Mutating a minibinder against a Diaporthales DUF7053 protein

The surface that this binder covered, on a DUF7053 domain-containing protein from Diaporthales, was a largely hydrophobic patch built from helices, strands and loops, with a few polar side chains among them. The binder was a 63-residue minibinder with three helices. All structures and outcomes here were computed by a structural model, and none has been verified by experiment.

Target sequence: MAKDQTLQYTTEVKGNVTAEQAVAALQDHQFFLDTDPNLISSRTDTLPKDGKLHTIPEAVQAIKKGDTRCYEVVDKVPGVALFAKLLPGLGTITNHYQITDTNDGIFVYLQAALGVSQERRWEVVEDKDGLCIVEYVTISCSRLLYESVKGQQDAHWKDVHGQYARKMGGEVGNQYSS

Starting binder sequence: GLDLPEAIRALNFAVLSAGDIDTARRISDKVLEVIAARAGDDDDDTVEQIHERARELLDELAS

A model of the two together, with the target as the first chain:
């Protein structure tokens, strides 16, 4: 498995949405947590898992605004019809988020159990063709888990980006990934 | 019949709910029991493959 392959997800935002409005929407940390379709609960102002803040990439560190905020999130396990009734008390997944605002969006580090982690870089991009939100995702985990973890991202990203487009006061345009 | 990709996804997400390797082994055993209970006559190869996959996953996570 190629280590640290970065996935990219892009959504064009139509309408009279400024870059500043888009950045402000991305920097609403509670909204970021609430886009999770499996969310049960979240806790703010938590300590980082194992007492350690993640080392933010140098390029992101250069555009950082303010301190990293930490959250604990409890999610329900994504439903699989085969097991929903036969394994009550399976389960919740506890994730630890570290979210850092940047000049053009946010940087998010997610840490889960069993060696699963993710880096997410969200940025607003504005050019002559309009405004986009771009999400870069790097998944680190066992090669045996990778396709399942990536599959969840692939199944949900368009809906999540759509929620952001509407929060910004715009409409969803073209959406594409690589 | 059992769908192997679906069974693998179920195993993976169940294991991801574990906070540590010992809990992951117990969850895996329960998942394998449910799969075996639902298996039909034509599912022997799929059941063997999911058992092998569970062993591989738990061994990798334990290392």
């Amino acid at each position: 498995m190629a280590k640290d392959q970065t996935l990219q997800y892009t959504t064009e935002v139509k309408g009279n949405v400024t870059a500043e409005q888009a950045v402000a929407a991305l920097q609403d940390h509670q909204f970021f947590l609430d886009t999770d379709p499996n969310l049960i609960s979240s806790r703010t102002d938590t300590l980082p898992k194992d007492g350690k803040l993640h080392t933010i990439p140098e390029a992101v560190q250069a555009i950082k605004k303010g301190d990293t905020r930490c959250y604990e999130v409890v999610d329900k396990v994504p439903g699989v019809a085969l097991f929903a009734k036969l394994l009550p008390g399976l389960g919740t997944i506890t994730n630890h988020y570290q979210i850092t605002d940047t000049n053009d969006g946010i940087f998010v580090y997610l840490q889960a159990a069993l060696g699963v982690s993710q880096e997410r870089r969200w940025e607003v991009v504005e050019d002559k063709d309009g405004l986009c939100i771009v999400e870069y995702v790097t998944i680190s985990c066992s090669r045996l888990l990778y396709e399942s973890v990536k599959g969840q991202q692939d199944a949900h990203w368009k809906d999540v980006h759509g929620q952001y487009a509407r929060k910004m006061g715009g409409e969803v345009g073209n959406q594409y990934s690589s | 019949g059992l769908d192997l990709p679906e069974a693998i996804r179920a195993l993976n997400f169940a294991v991801l709910s574990a906070g540590d390797i010992d809990t992951a082994r117990r969850i895996s055993d329960k998942v394998l029991e449910v799969i075996a209970a639902r298996a039909g006559d034509d599912d022997d190869d799929t059941v063997e493959q999911i058992h092998e996959r569970a062993r591989e996953l738990l061994d990798e996570l334990a290392s």

At the start, the binder's first helix lay against target L145 and S148, its second against target F83, L86 and L87, and its third against target L114, S142 and L144. Each mutant was made from, and compared with, the working design, meaning the best so far. Mutations always refer to the binder.

L16F+R38H+E56S was predicted to destabilize the complex severely, leaving no reliable binding arrangement. Binder L16 had rested against target L145, R38 against target L82, and E56 against target L144. A rigid ring may have fitted poorly in place of leucine, but all three helices changed at once.

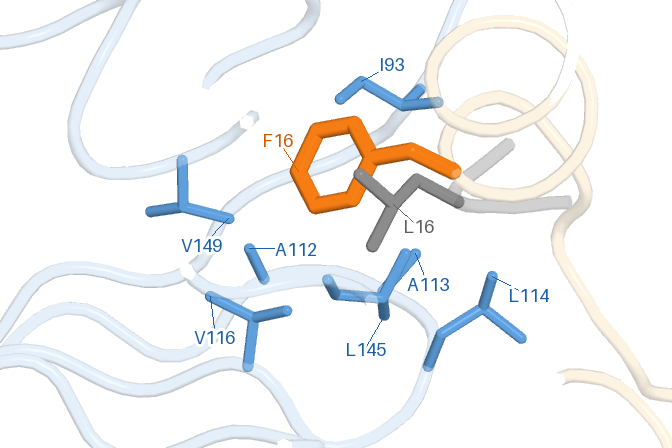
L16F near target L114, V116, L145 and V149, with the old side chain gray, the new one orange and target residues blue. Dashes in these pictures mark polar contacts in a single prediction; the text follows the consensus of the predictions, so the two can differ.

A24L+R53D was predicted to diminish binding greatly, and the model could not place the binder with confidence. Binder R53 had lain along target L144 and hydrogen-bonded to its backbone, which a short, acidic aspartate could hardly reproduce. Leucine also added bulk where binder A24 had grazed target L114.

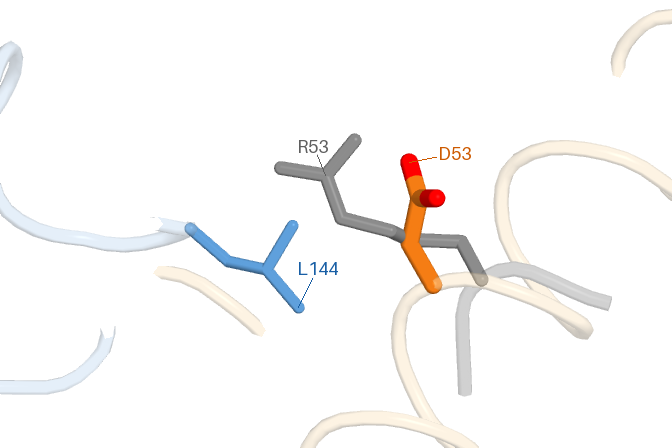
R53D beside target L144.

E6P+T23E was predicted to be helpful and became the working design. Binder E6 had only brushed target L82, and neither new residue touched the target consistently. Proline can suit the first turn of a helix, but the contacts did not explain the gain.

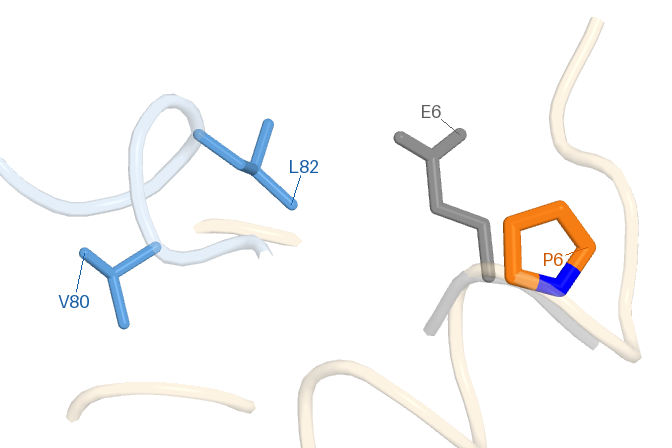
E6P near target V80 and L82.

F13N+S17T+G19K was predicted to boost binding and was carried forward. Binder F13 had covered target V77, P78, S148 and Q152, whereas asparagine just skimmed the last two. Threonine, with its extra methyl group, settled against target V77, and loop position 19 remained marginal. Elsewhere, binder L16 gained target S148 and V149, and binder A24 closed on target L114, while binder A14 lost target L90. Removing the large ring may have let the binder reseat itself.

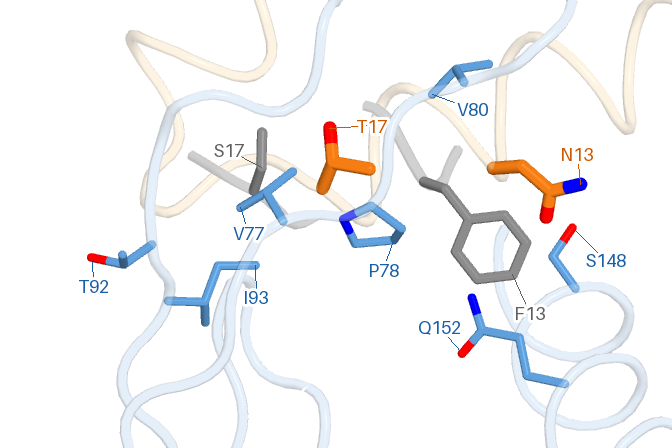
F13N and S17T among target V77, P78, S148 and Q152.

K30R+V31A+E60K was predicted to be very harmful, with no dependable docking. Binder E60 had hydrogen-bonded to target S142, and lysine reversed its charge and removed its acceptor oxygens. Alanine shortened binder V31, which had leaned on target F83, while binder K30 had only grazed target L86.

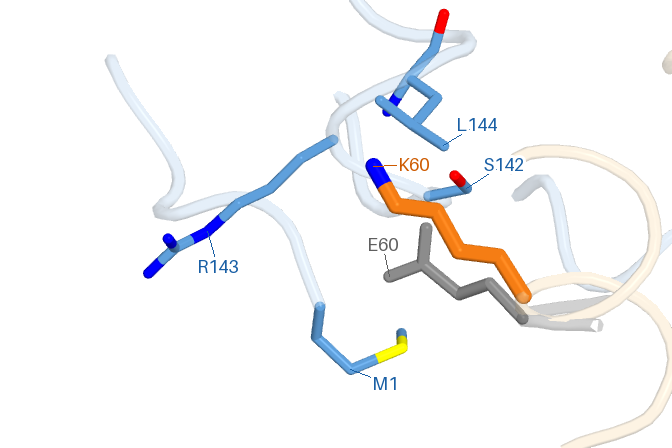
E60K overlaid on the working design's pose, near target S142, R143 and L144.

For A14Y+L61D, the prediction was a sharp drop in binding, and the binder's position became uncertain. Binder L61 had nestled against target L114 and L145, where a carboxylate would probably pay heavily for shedding water. Tyrosine may also have crowded target V80, the neighbor of binder A14.

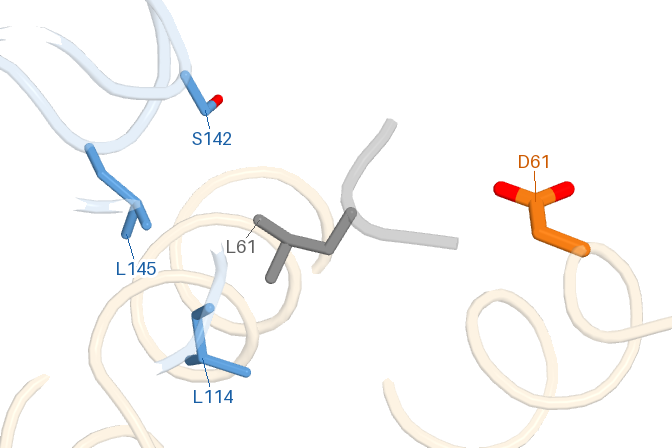
L61D overlaid on the working design's pose, near target L114, S142 and L145.

L16M+R38P+L61T was predicted to destabilize the complex badly, and no clear arrangement emerged. Both binder leucines had touched target L145; methionine is more flexible, and threonine shorter and more polar. Binder R38 had little contact to lose, but proline could have disrupted the second helix.

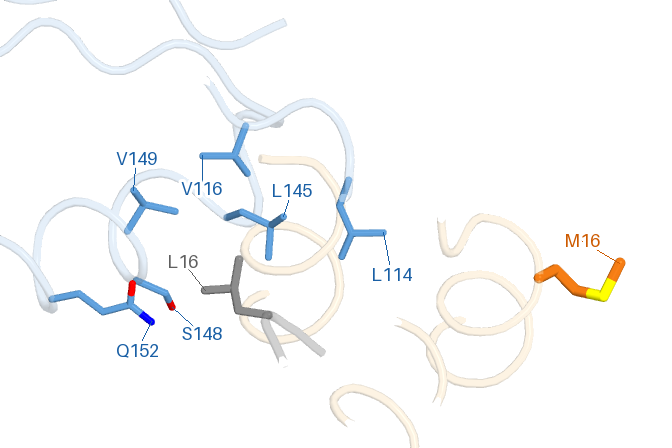
L16M overlaid on the working design's pose, near target L145, S148 and V149.

A24N+E60F was predicted to diminish binding steeply, leaving the docking unresolved. Asparagine put a polar amide where binder A24 had met hydrophobic target L114, and phenylalanine could not keep binder E60's hydrogen bond to target S142. Either mismatch might have sufficed.

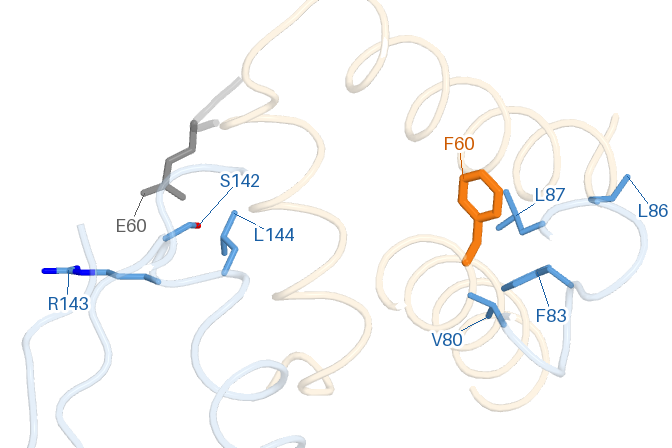
E60F overlaid on the working design's pose, with target S142, R143 and L144.

A10L+K19M+V31I was predicted to be strongly harmful, and the model found no convincing placement. Binder A10 and V31 had both touched target F83, so enlarging them together may have overfilled the space around that ring. Binder K19 had made only glancing contact with target A113.

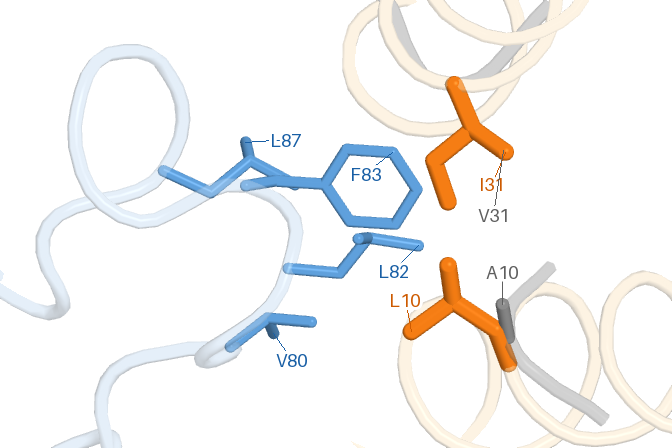
A10L and V31I overlaid on the working design's pose, near target V80, L82 and F83.

A large loss of binding was predicted for R53F+E60H+L61Y, which had no settled position. It put rings at three contact points on the third helix, replacing the side chains that had hydrogen-bonded to target L144 and S142 and the leucine beside target L114 and L145. Their separate effects could not be distinguished.

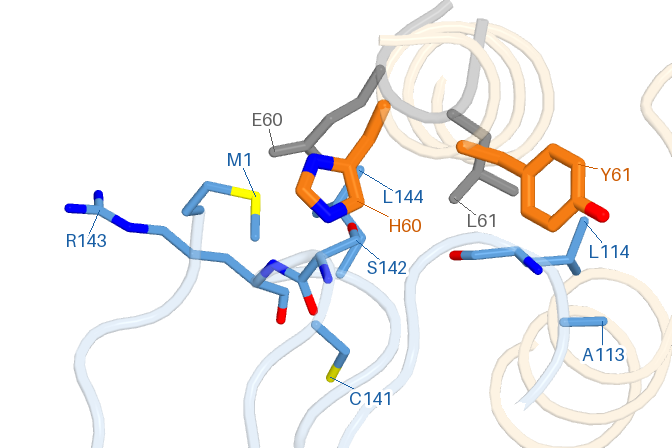
E60H and L61Y overlaid on the working design's pose, near target L114, S142 and L144.

A10L+N13V+L61K was predicted to destabilize the complex greatly, again without a trustworthy arrangement. Lysine brought a charge to binder L61's place beside target L114 and L145, and leucine again added bulk near target F83. Binder N13 had scarcely touched the target, although valine suits helices poorly.

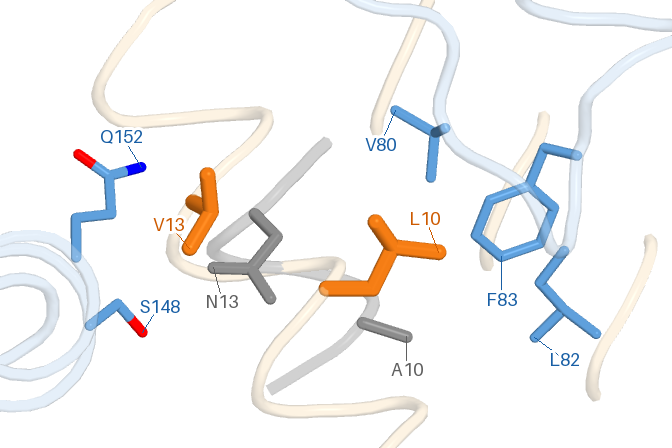
N13V and A10L overlaid on the working design's pose, near target F83, S148 and Q152.

I21V+I35F+R53W was predicted to stabilize the complex and became the working design. Tryptophan kept contact with target L144 but gave up arginine's backbone hydrogen bond, showing that bond to be dispensable here. Binder position 21 still only grazed target L114, position 35 stayed clear of the target, and binder L61 lost target L145. The broad indole may have covered target L144 well, or the other mutations may have improved the binder's own packing. This also suggested that the earlier R53F mutant had suffered from its accompanying mutations.

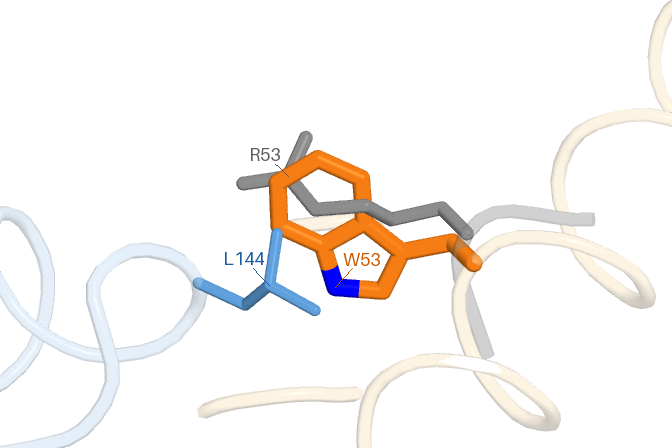
R53W beside target L144.

N13K+E60P+L61E was predicted to diminish binding drastically, and the binder could not be placed reliably. Proline removed binder E60's hydrogen bond to target S142 and probably distorted the helix end. Glutamate put a charge where binder L61 had met target L114, while binder N13 had merely skimmed target S148.

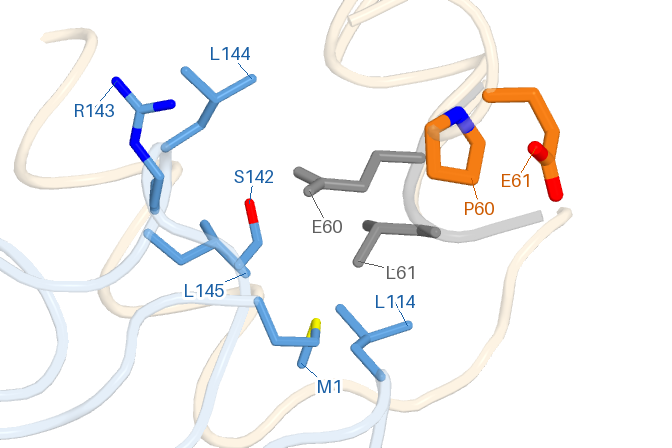
E60P and L61E overlaid on the working design's pose, near target L114, S142 and L145.

R26E+S28A+D41P was predicted to be harmless but no real improvement, so it was not kept. None of the original residues had touched the target consistently. The new glutamate reached target L87, but a charged side chain presumably gained little against a leucine.

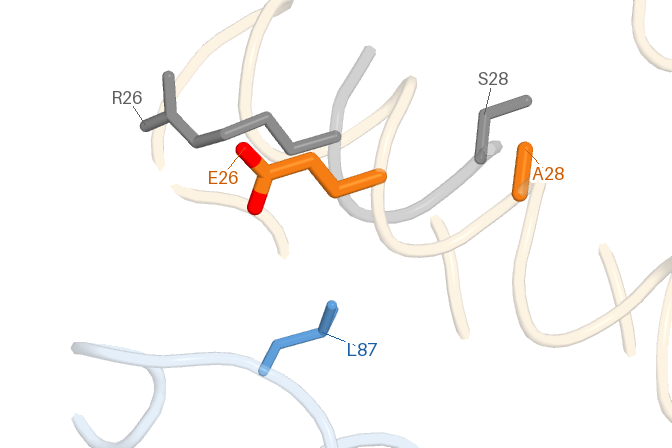
R26E and S28A with target L87.

D41P+T46V was predicted to leave binding essentially unchanged and was set aside. These positions, in a loop and the third helix, made no lasting target contact before or after, which probably explained the tolerance.

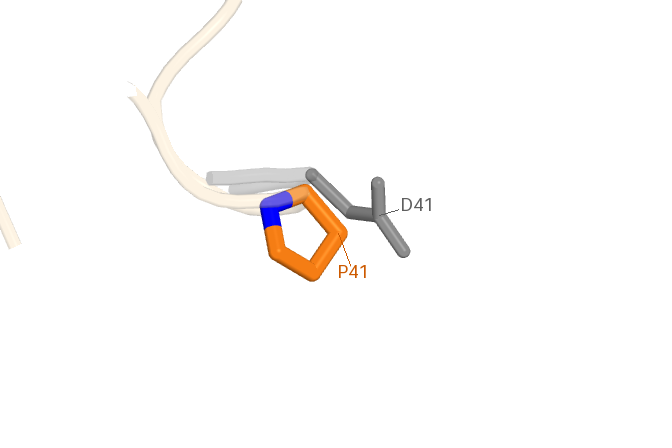
D41P, with no target residue close enough to draw.

L4E+D41P was predicted to be neutral, and the working design stayed as it was. Binder position 4, early in the first helix, lay off the interface like position 41, so trading a hydrophobic side chain for an acid altered no steady target contact there.

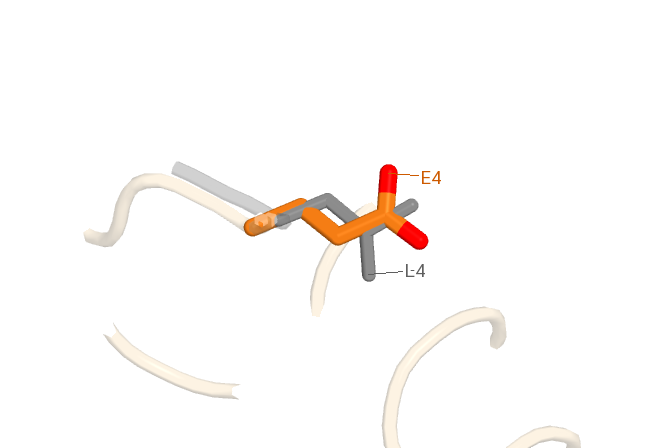
L4E, with no target residue close enough to draw.

L16W+T17Y+L61Y was predicted to be severely harmful, with no credible docking. Binder L16 had fitted against target L145, S148 and V149, T17 against target V77, and L61 against target L114. Large aromatics probably overfilled sites that had suited smaller side chains.

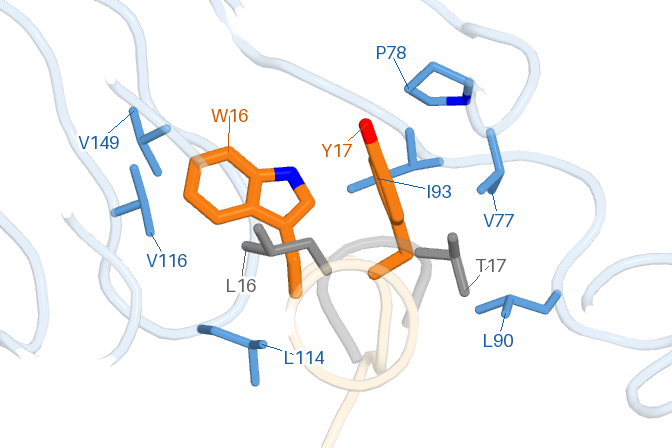
L16W and T17Y near target V77, I93, V116 and V149.

The best design overall was therefore the one reached with I21V+I35F+R53W, which also carried E6P+T23E and F13N+S17T+G19K. It was predicted to bind far better than the starting design, through a confidently modelled interface.

Final binder sequence: GLDLPPAIRALNNAVLTAKDVDEARRISDKVLEVFAARAGDDDDDTVEQIHEWARELLDELAS

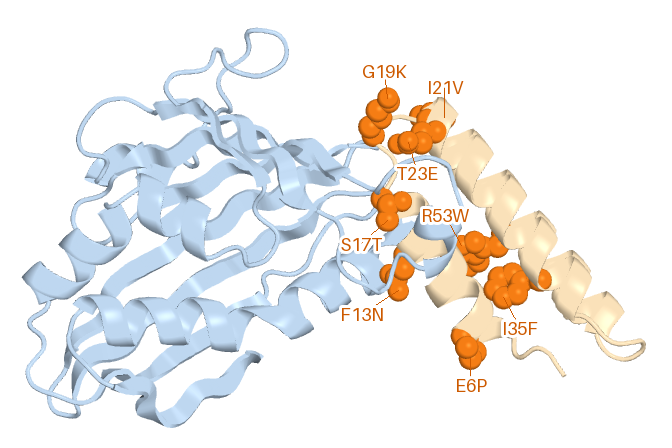
The final complex, with the target pale blue, the binder pale orange and side chains that differ from the start as orange spheres.

The predictions favored a close-fitting hydrophobic face with a few polar anchors. Binder L16 lay against target L145, S148 and V149, while binder L57 and W53 covered target L144. Small A24 and aliphatic L61 met target L114, and binder T17 met target V77. Compact A14, V31 and V34 surrounded target F83, with binder I27 and K30 against target L87. For anchors, binder N12 hydrogen-bonded to target S148 and the backbone of L144, and binder E60 to target S142. N12, I27, V34 and L57 were never mutated, so their case rested on contacts alone.

Because mutations always came in groups, advice on any single position remains an inference. The predictions favored keeping leucine at binder positions 16 and 61, glutamate at 60, and alanine at 10 and 24, since every mutant that changed one of these fared far worse. They argued against charge beside target L114 and L145, extra bulk around target F83, and proline well inside a helix. A large ring was accommodated at position 53 and unnecessary at 13, while changes at peripheral positions 4, 26, 28, 41 and 46 made little predicted difference.